User: The target is an HTH araC/xylS-type domain-containing protein from Bacteroidales.

Target sequence: MSTKQLYRKIKQYLGITPVEFIRQIRLRKAAQLLEQKKFTVSEVMYMVGFSSPGYFSKCFATQFGCTPRSFLERPEC

Starting nanobody, numbered sequentially: QVQLVESGGGLVQAGGSLRLSCAASGSISKFVSLGWYRQAPGKQREVVATSYPNAYPRYADSVKGRFTISRDNDKNTVDLQMNNLKPEDTADYYCRARERIGIFTFEAYWGQGTQVTVSS

The predicted pose of the binder on its target:
């Protein structure tokens, strides 16, 4: 099975693109790292493969309903 | 307008279990988070547990290992299973839902609350 065929099947089964799926996994890992309280937001961003703070914050807030900083600092997020 | 109604509160002995349920008037799939908060007499409201559609739940340290949050998209409910209850868990318990209305803007909806009393 080609990489293209695999990506097509993921979209067909999950209803999202492979890029969106991978992004969701990276953001889930980011939340886990923030919960450890051992890393800064910037460190976590780079650890999970983001390089733009604005984009990282937007994507994280879409998935969790708060910014990475708020998630780290406030348990009510 | 979203309506949230809690149920399942009551009196329970320490060490016992109780299950709270929060019923939404519409689909819960639109919410970025659904959670439970509590407020004991004379204290500030605090978060207990938060459920996310695409991530693991988040719990207050005081309830980890004892409480489990779960959602049911078919019934449009979010439940809180509370095990090994302690007198310190005595509080009014509130359901909160958050809906995304902008990139970094969210609207919060609260239920009316359900009372939990844990006797020693």
């Amino acid at each position: 099975m080609s990489t293209k065929q695999l990506y097509r099947k993921i979209k067909q089964y999950l209803g999202i693109t492979p890029v969106e799926f991978i992004r969701q996994i990276r953001l889930r890992k980011a939340a886990q790292l923030l919960e450890q309280k051992k890393f800064t937001v910037s460190e976590v961003m780079y650890m999970v493969g983001f390089s733009s703070p604005g984009y990282f914050s937007k994507c994280f807030a879409t998935q969790f309903g708060c910014t990475p900083r708020s998630f780290l600092e406030r348990p009510e997020c | 307008q979203v309506q949230l109604v809690e149920s399942g509160g009551g009196l329970v002995q320490a060490g016992g279990s109780l299950r709270l349920s929060c019923a939404a008037s519409g689909s819960i799939s639109k919410f970025v988070s659904l959670g439970w908060y509590r407020q004991a007499p004379g204290k500030q409201r605090e978060v207990v547990a938060t459920s996310y559609p695409n991530a693991y739940p988040r719990y207050a340290d005081s309830v980890k290992g004892r409480f489990t949050i779960s959602r049911d998209n078919d019934k449009n409910t979010v439940d809180l299973q509370m095990n090994n209850l302690k007198p310190e868990d005595t509080a009014d318990y509130y359901c909160r839902a958050r809906e995304r209305i902008g990139i970094f803007t969210f609207e919060a909806y609260w239920g009316q609350g359900t009372q939990v009393t844990v006797s020693s």

Expert: All structures and binding outcomes here are computed predictions, and none comes from an assay.

User: In the first trial, is the binder improved by R96W?

Expert: It appears not; predicted binding worsens sharply. The binder's R96, in CDR3, hydrogen-bonds to the backbone of the target's E76. With tryptophan there, the model finds no reliable way to dock the nanobody. A rigid, bulky ring is probably a poor substitute for a flexible, positive side chain beside this acidic residue. The starting sequence remains the best design so far.

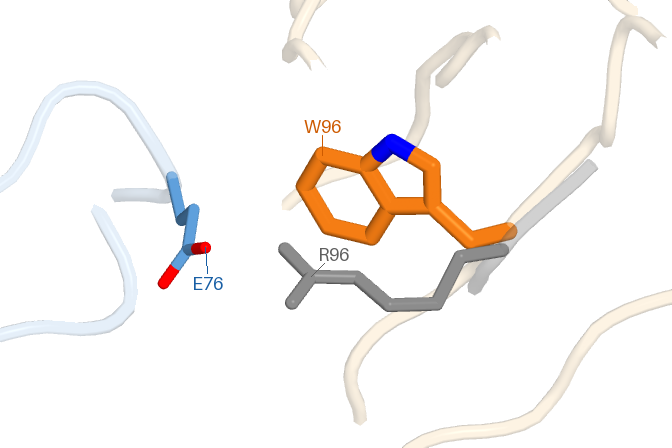
R96W beside target E76, with the old side chain gray, the new one orange and target residues blue, as in all the close-ups. Throughout, dashed lines are the polar contacts of just the one model drawn; the description keeps to bonds found in a majority of the models.

User: How would you describe the impact of R100Q/F106W, both in CDR3, on binding?

Expert: Negligible, most likely. R100 hydrogen-bonds to the target's T62 and rests against it, whereas Q100 only grazes target A61 and T62. W106 keeps the phenylalanine's contacts with target A61 and G65 and also reaches C66. Elsewhere, the binder's V32 and N54 pick up contacts while its Y52 loses one. These gains and losses may cancel, and neither change is kept.

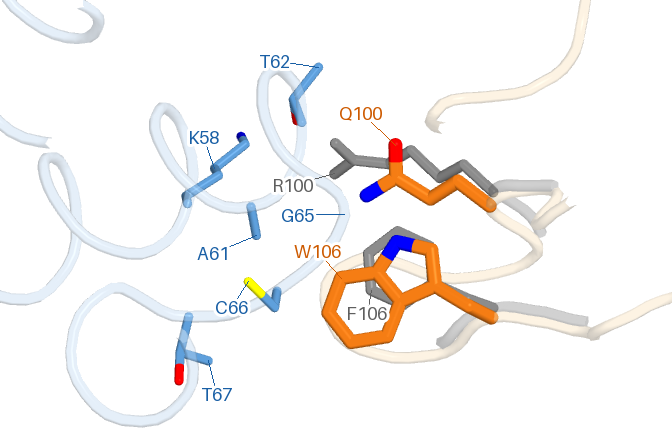
R100Q/F106W with target K58, A61, T62, G65, C66 and T67.

User: Is F106W alone a gain-of-affinity change?

Expert: No, predicted affinity falls steeply, and no convincing complex forms. F106 lies against the target's small A61 and G65, where a larger ring could be hard to seat. Yet the same tryptophan is tolerated alongside Q100, so size cannot be the whole story. Its effect seems to depend on the rest of the loop, in a way the contacts don't explain. F106 stays.

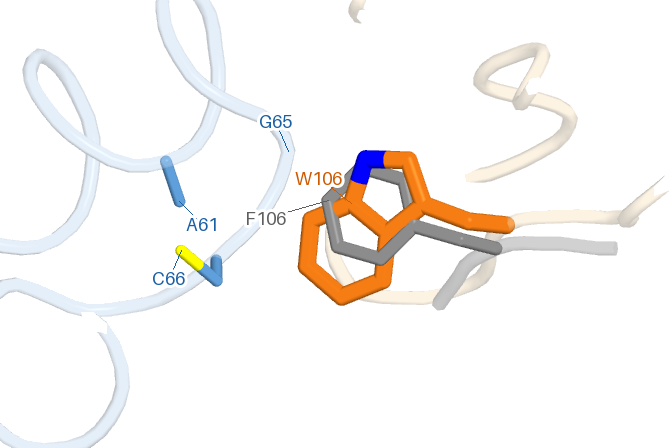
F106W with target A61, G65 and C66.

User: How would you characterise the impact of R58M/F104Y on the bound state?

Expert: The modelled bound state is severely destabilised, with no dependable placement of the binder. Its R58, in CDR2, forms a salt bridge with target E35 and hydrogen-bonds to the backbone of target F71 and R74, which methionine cannot replicate. Its F104, in CDR3, sits against target S57, K58, A61 and T67, where tyrosine adds a hydroxyl to accommodate. This trial cannot apportion the blame, and both changes are dropped.

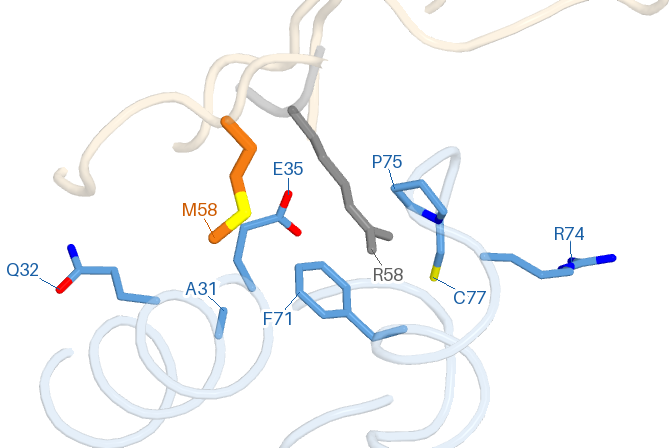
R58M among target residues including E35, F71, R74 and P75.

User: Is the binder improved by P57L in CDR2?

Expert: It appears so. P57 makes no lasting contact with the target, and leucine merely brushes target E35, but the neighbouring binder residues shift. Y56 gains packing and a hydrogen bond to the backbone at target A31, and N54 moves its backbone hydrogen bond from target Q63 to R28. Binder Y52 and A55 give up some packing. Removing proline's backbone constraint may let the loop settle better against the target's helix. This becomes the best design so far.

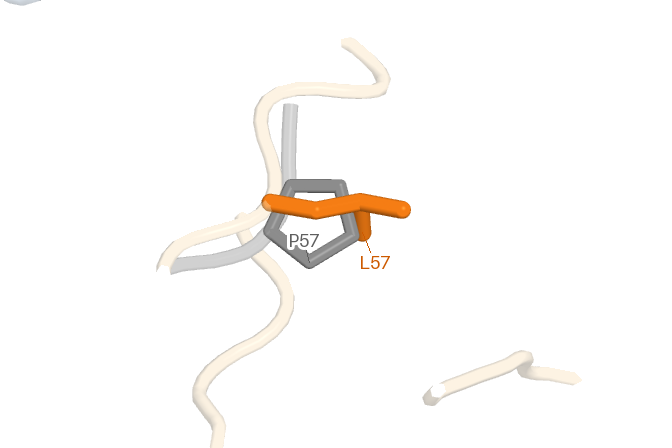
P57L, with no target residue close enough to be drawn.

User: How would you describe the impact of Y56L on that design's binding?

Expert: Negligible, most likely. The binder's Y56 spreads across target R28, A31, Q32, E35, F64 and F71, hydrogen-bonding to E35 and the A31 backbone. Leucine retains only the packing against F64 and F71, while binder R96 gains a salt bridge with target E76. Hydrophobic contact with those phenylalanines may be enough here, or the salt bridge may compensate. Y56 is retained.

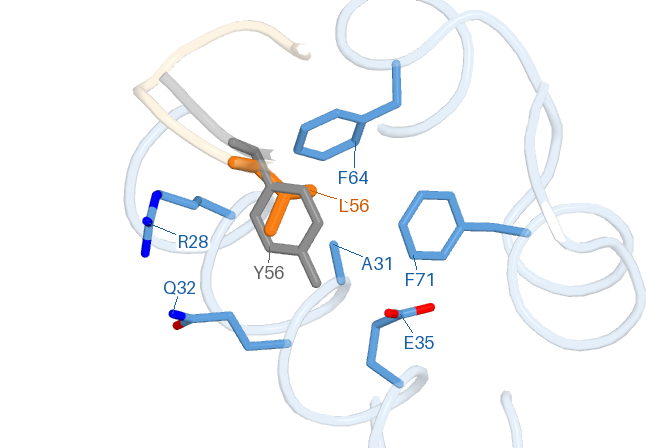
Y56L with target R28, A31, Q32, E35, F64 and F71.

User: Is A108D, in CDR3, a gain-of-affinity change?

Expert: Yes, predicted affinity improves, although neither alanine nor aspartate makes steady contact with the target. The new packing appears elsewhere in the loop, between binder R98 and target G65, and between binder F106 and target C66. The aspartate may help organise this arginine-rich loop, but that is an inference. The best design so far now carries P57L/A108D.

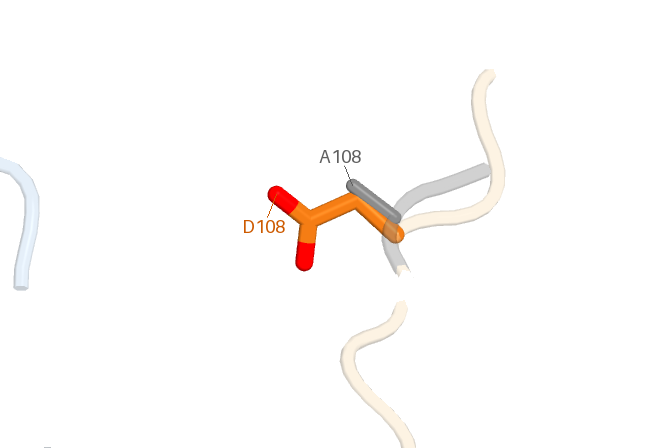
A108D, with no target residue near enough to show.

User: How would you characterise the impact of R100Q/T105R, both in CDR3, on the bound state?

Expert: The bound state is predicted to be stabilised. In this design, Q100 hydrogen-bonds to and lies against target T62 just as arginine does. Position 105 has no consistent target contact with either side chain, and the binder's V32 loses its packing against target F64. The contacts don't account for the gain, and this trial alone credits neither change. Both join the best design so far.

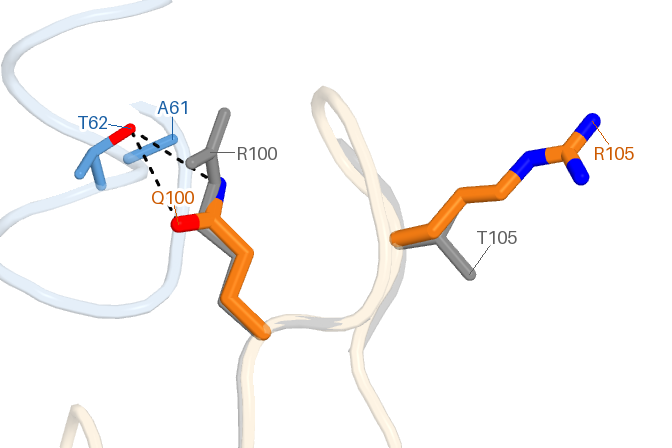
R100Q/T105R with target A61 and T62.

User: Is the binder improved by R98N?

Expert: It appears not; predicted binding is far weaker, and the model cannot settle on a complex. R98 extends from CDR3 to lie against target G65 and hydrogen-bond to its backbone. Asparagine can also donate hydrogen bonds, but it is uncharged and probably too short to span that distance. R98 stays.

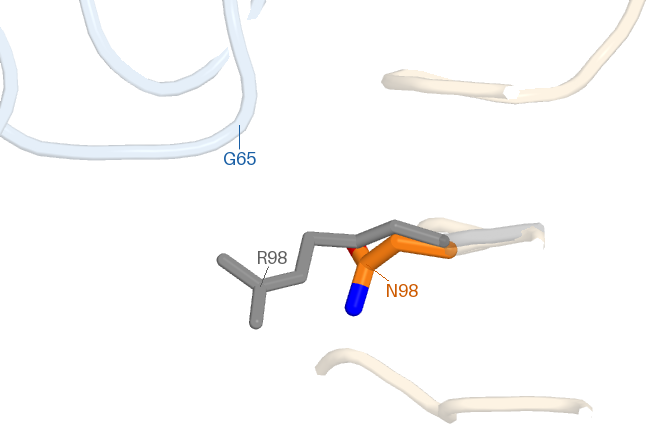
R98N near target G65, with the variant laid onto the earlier design's pose.

User: How would you describe the impact of Y52P, in CDR2, on binding?

Expert: Strongly negative, most likely. The binder's Y52 nestles against target F64, F71 and C77 and hydrogen-bonds to the C77 backbone. With proline, no credible bound arrangement emerges. Proline offers neither the aromatic surface nor the hydroxyl, and it may also distort the binder's backbone. The change is discarded.

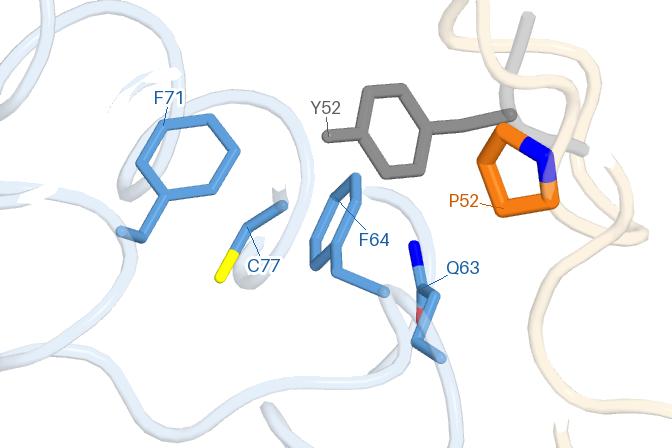
Y52P with target Q63, F64, F71 and C77.

User: Is V32A/L57P a gain-of-affinity pair of changes?

Expert: No, it reduces predicted affinity. The binder's V32, in CDR1, rests on target G65, while alanine only skims the target from T62 to G65. With proline back at 57, binder Y56 loses its contacts with target A31 and its hydrogen bond to the Q32 backbone, and binder N54 bonds to target Q63 again. That resembles a reversal of the earlier CDR2 shift, but the smaller alanine could also contribute. V32 and L57 remain.

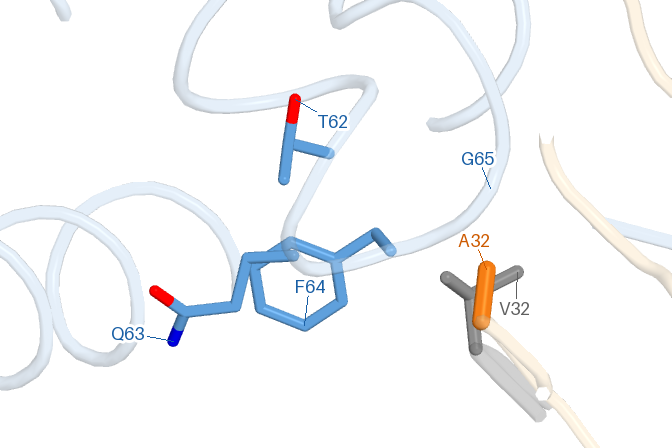
V32A with target T62, Q63, F64 and G65.

User: How would you characterise the impact of Y56P on the bound state?

Expert: The modelled bound state is greatly destabilised, leaving no trustworthy pose. Y56 covers the target's helix from R28 to E35, along with F64 and F71. Since leucine is tolerated here, loss of the aromatic ring alone is an unlikely cause. More plausibly, proline cannot reach the phenylalanines or forces CDR2 out of shape. It is not adopted.

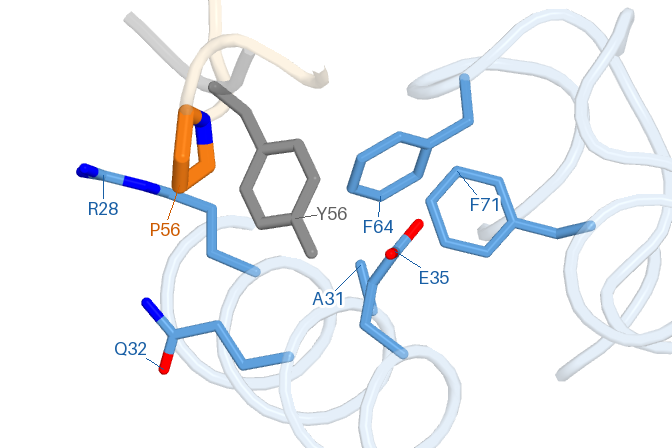
Y56P with target R28, A31, Q32, E35, F64 and F71.

User: Is the binder improved by Y52Q?

Expert: It appears not; predicted binding worsens markedly. Glutamine still touches target F64 but loses tyrosine's contacts with F71 and C77, including the hydrogen bond. Because glutamine places no special constraint on the backbone, this result and the proline one together suggest that the tyrosine side chain itself matters. Y52 stays.

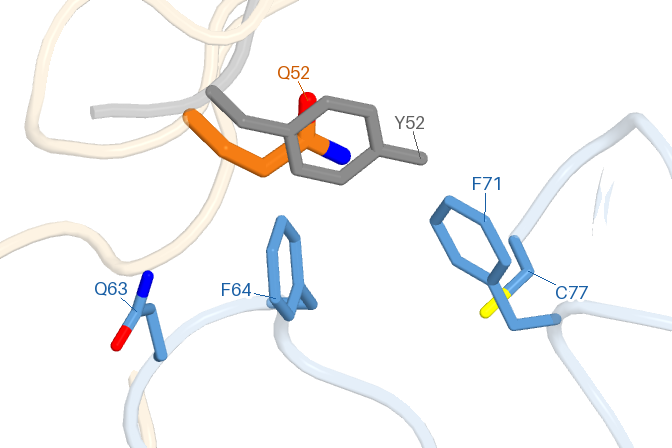
Y52Q with target Q63, F64, F71 and C77.

User: How would you describe the impact of Y56F on binding?

Expert: Negligible, most likely. Phenylalanine packs against the same target residues as tyrosine, but the hydrogen bonds to target E35 and the backbone of A31 and Q32 disappear. As with leucine, those bonds seem dispensable so long as hydrophobic packing remains. The best design so far keeps Y56.

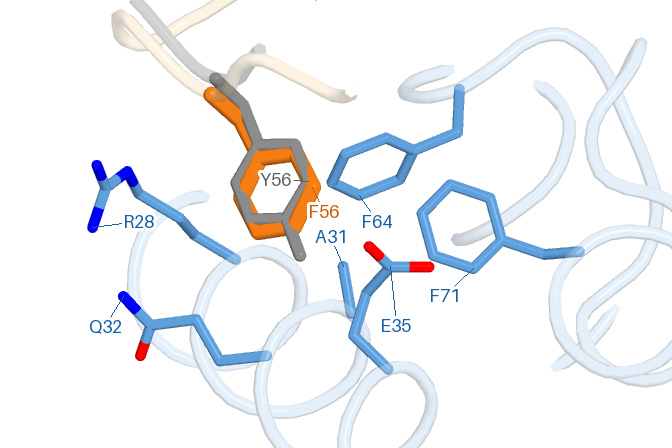
Y56F with target R28, A31, Q32, E35, F64 and F71.

User: Is R58M on its own a gain-of-affinity change?

Expert: No, predicted affinity drops heavily, and the binder has no well-defined position on the target. Methionine is long and flexible like arginine, but it cannot supply the salt bridge to target E35 or the hydrogen bond to the target's F71 backbone. Arginine's charged tip therefore seems important, and its loss could be enough to explain the earlier R58M/F104Y result. R58 stays.

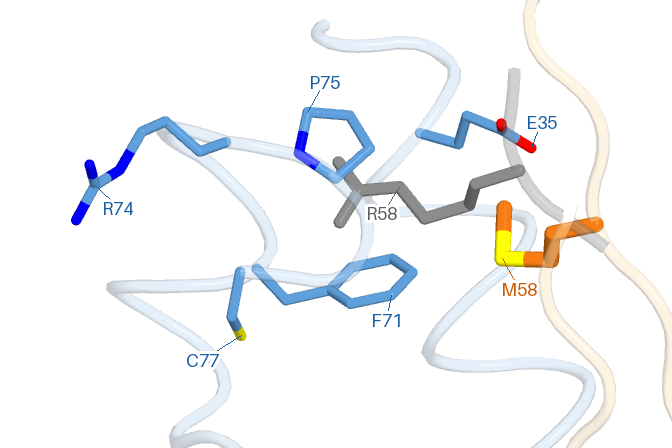
R58M with target E35, F71, R74, P75 and C77.

User: How would you characterise the impact of Y56R on the bound state?

Expert: The bound state is predicted to be badly destabilised, with no reliable docking. Arginine might in principle pair with target E35, but it brings a positive charge near target R28 and the binder's own R58, in a spot where tyrosine covers target F64 and F71. That probably suits the site much less than the uncharged leucine or phenylalanine. Y56 remains.

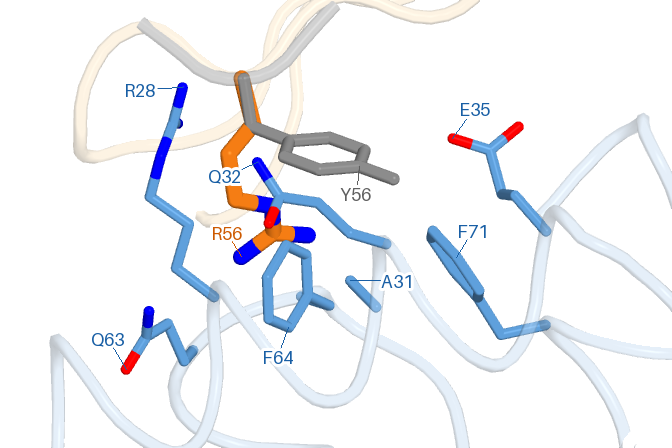
Y56R laid onto the earlier design's pose, among target residues including R28, E35, F64 and F71.

User: Is the binder improved by Y52I/R58M?

Expert: It appears not; predicted binding is much worse, and no convincing complex is found. The pair removes both the tyrosine that bonds to target C77 and the arginine that pairs with target E35. R58M is already very damaging alone, so this says little about whether isoleucine could serve at 52. Neither change is kept.

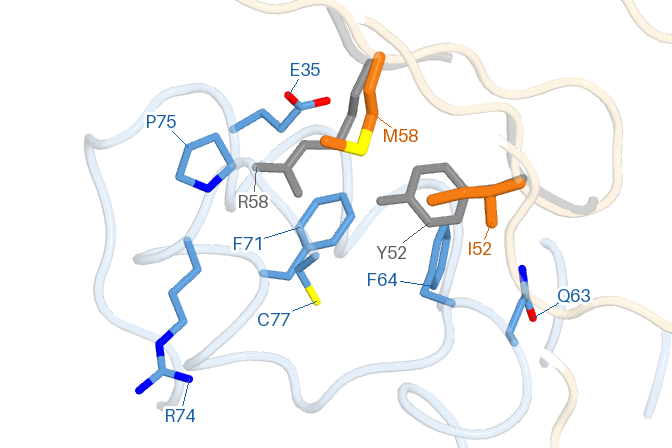
Y52I/R58M laid onto the earlier design's pose, among target residues including E35, F64, F71 and C77.

User: How would you describe the impact of Q100R on binding?

Expert: Negligible, most likely. The restored arginine still lies against target T62, though without glutamine's hydrogen bond. This variant keeps R105, which suggests that the gain from R100Q/T105R comes mainly from T105R, despite its lack of steady target contact. The best design so far keeps Q100.

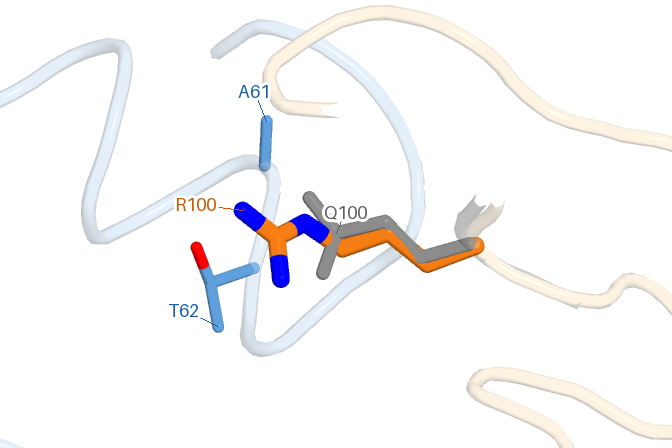
Q100R with target A61 and T62.

User: Is P53N, in CDR2, a gain-of-affinity change?

Expert: Yes, predicted affinity improves. P53 hardly meets target Q63, and asparagine has no lasting contact at all. Nearby, however, the binder's V32 gains packing against target Q63 and F64, and its N54 against target R28, while its Y56 loses touch with target F71. As at position 57, replacing a proline may let the neighbours fit better. The change is kept.

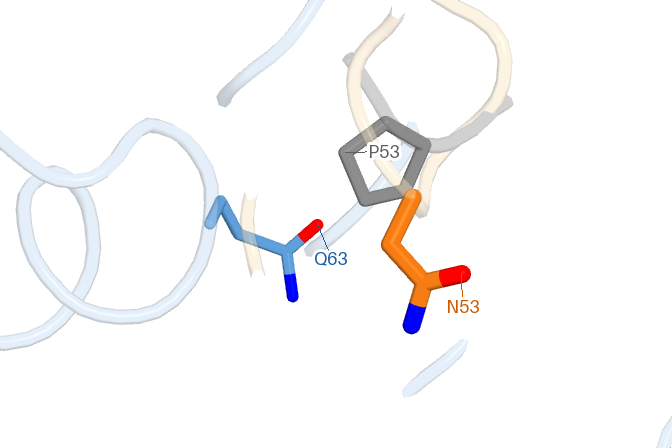
P53N near target Q63.

User: Which design is best overall?

Expert: The one carrying P53N/P57L/R100Q/T105R/A108D. It is predicted to bind far better than the starting nanobody, and its interface is modelled with confidence.

Final sequence: QVQLVESGGGLVQAGGSLRLSCAASGSISKFVSLGWYRQAPGKQREVVATSYNNAYLRYADSVKGRFTISRDNDKNTVDLQMNNLKPEDTADYYCRAREQIGIFRFEDYWGQGTQVTVSS

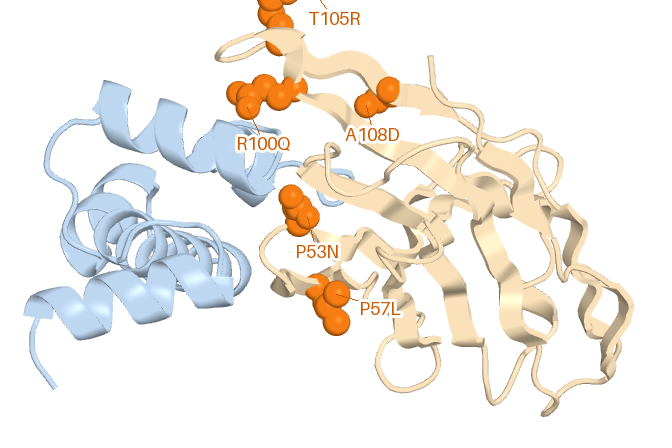
The whole final complex, with the target pale blue, the binder pale orange and side chains that differ from the start as orange spheres.

User: What does this target want from a binder?

Expert: The predictions favor a CDR2 with tyrosine at 52, against target F64, F71 and C77, and arginine at 58, paired with target E35. At binder position 56, tyrosine, phenylalanine or leucine can supply the hydrophobic packing. In CDR3, they favor arginine at 98 to reach target G65, phenylalanine at 106 over target A61 and G65, and, in the starting design, arginine over tryptophan at 96. Position 100 accepts glutamine or arginine beside target T62. The binder's V32, Y37, V47, N54, I103 and F104 also line the interface, but none is tested alone.

The predicted gains come from positions with little direct contact: asparagine and leucine in place of the prolines at 53 and 57, aspartate at 108 and probably arginine at 105. The predictions argue against losing the charge at 58, shortening the side chain at 98, proline or glutamine at 52, proline or arginine at 56, and tryptophan at 106 while 100 is arginine.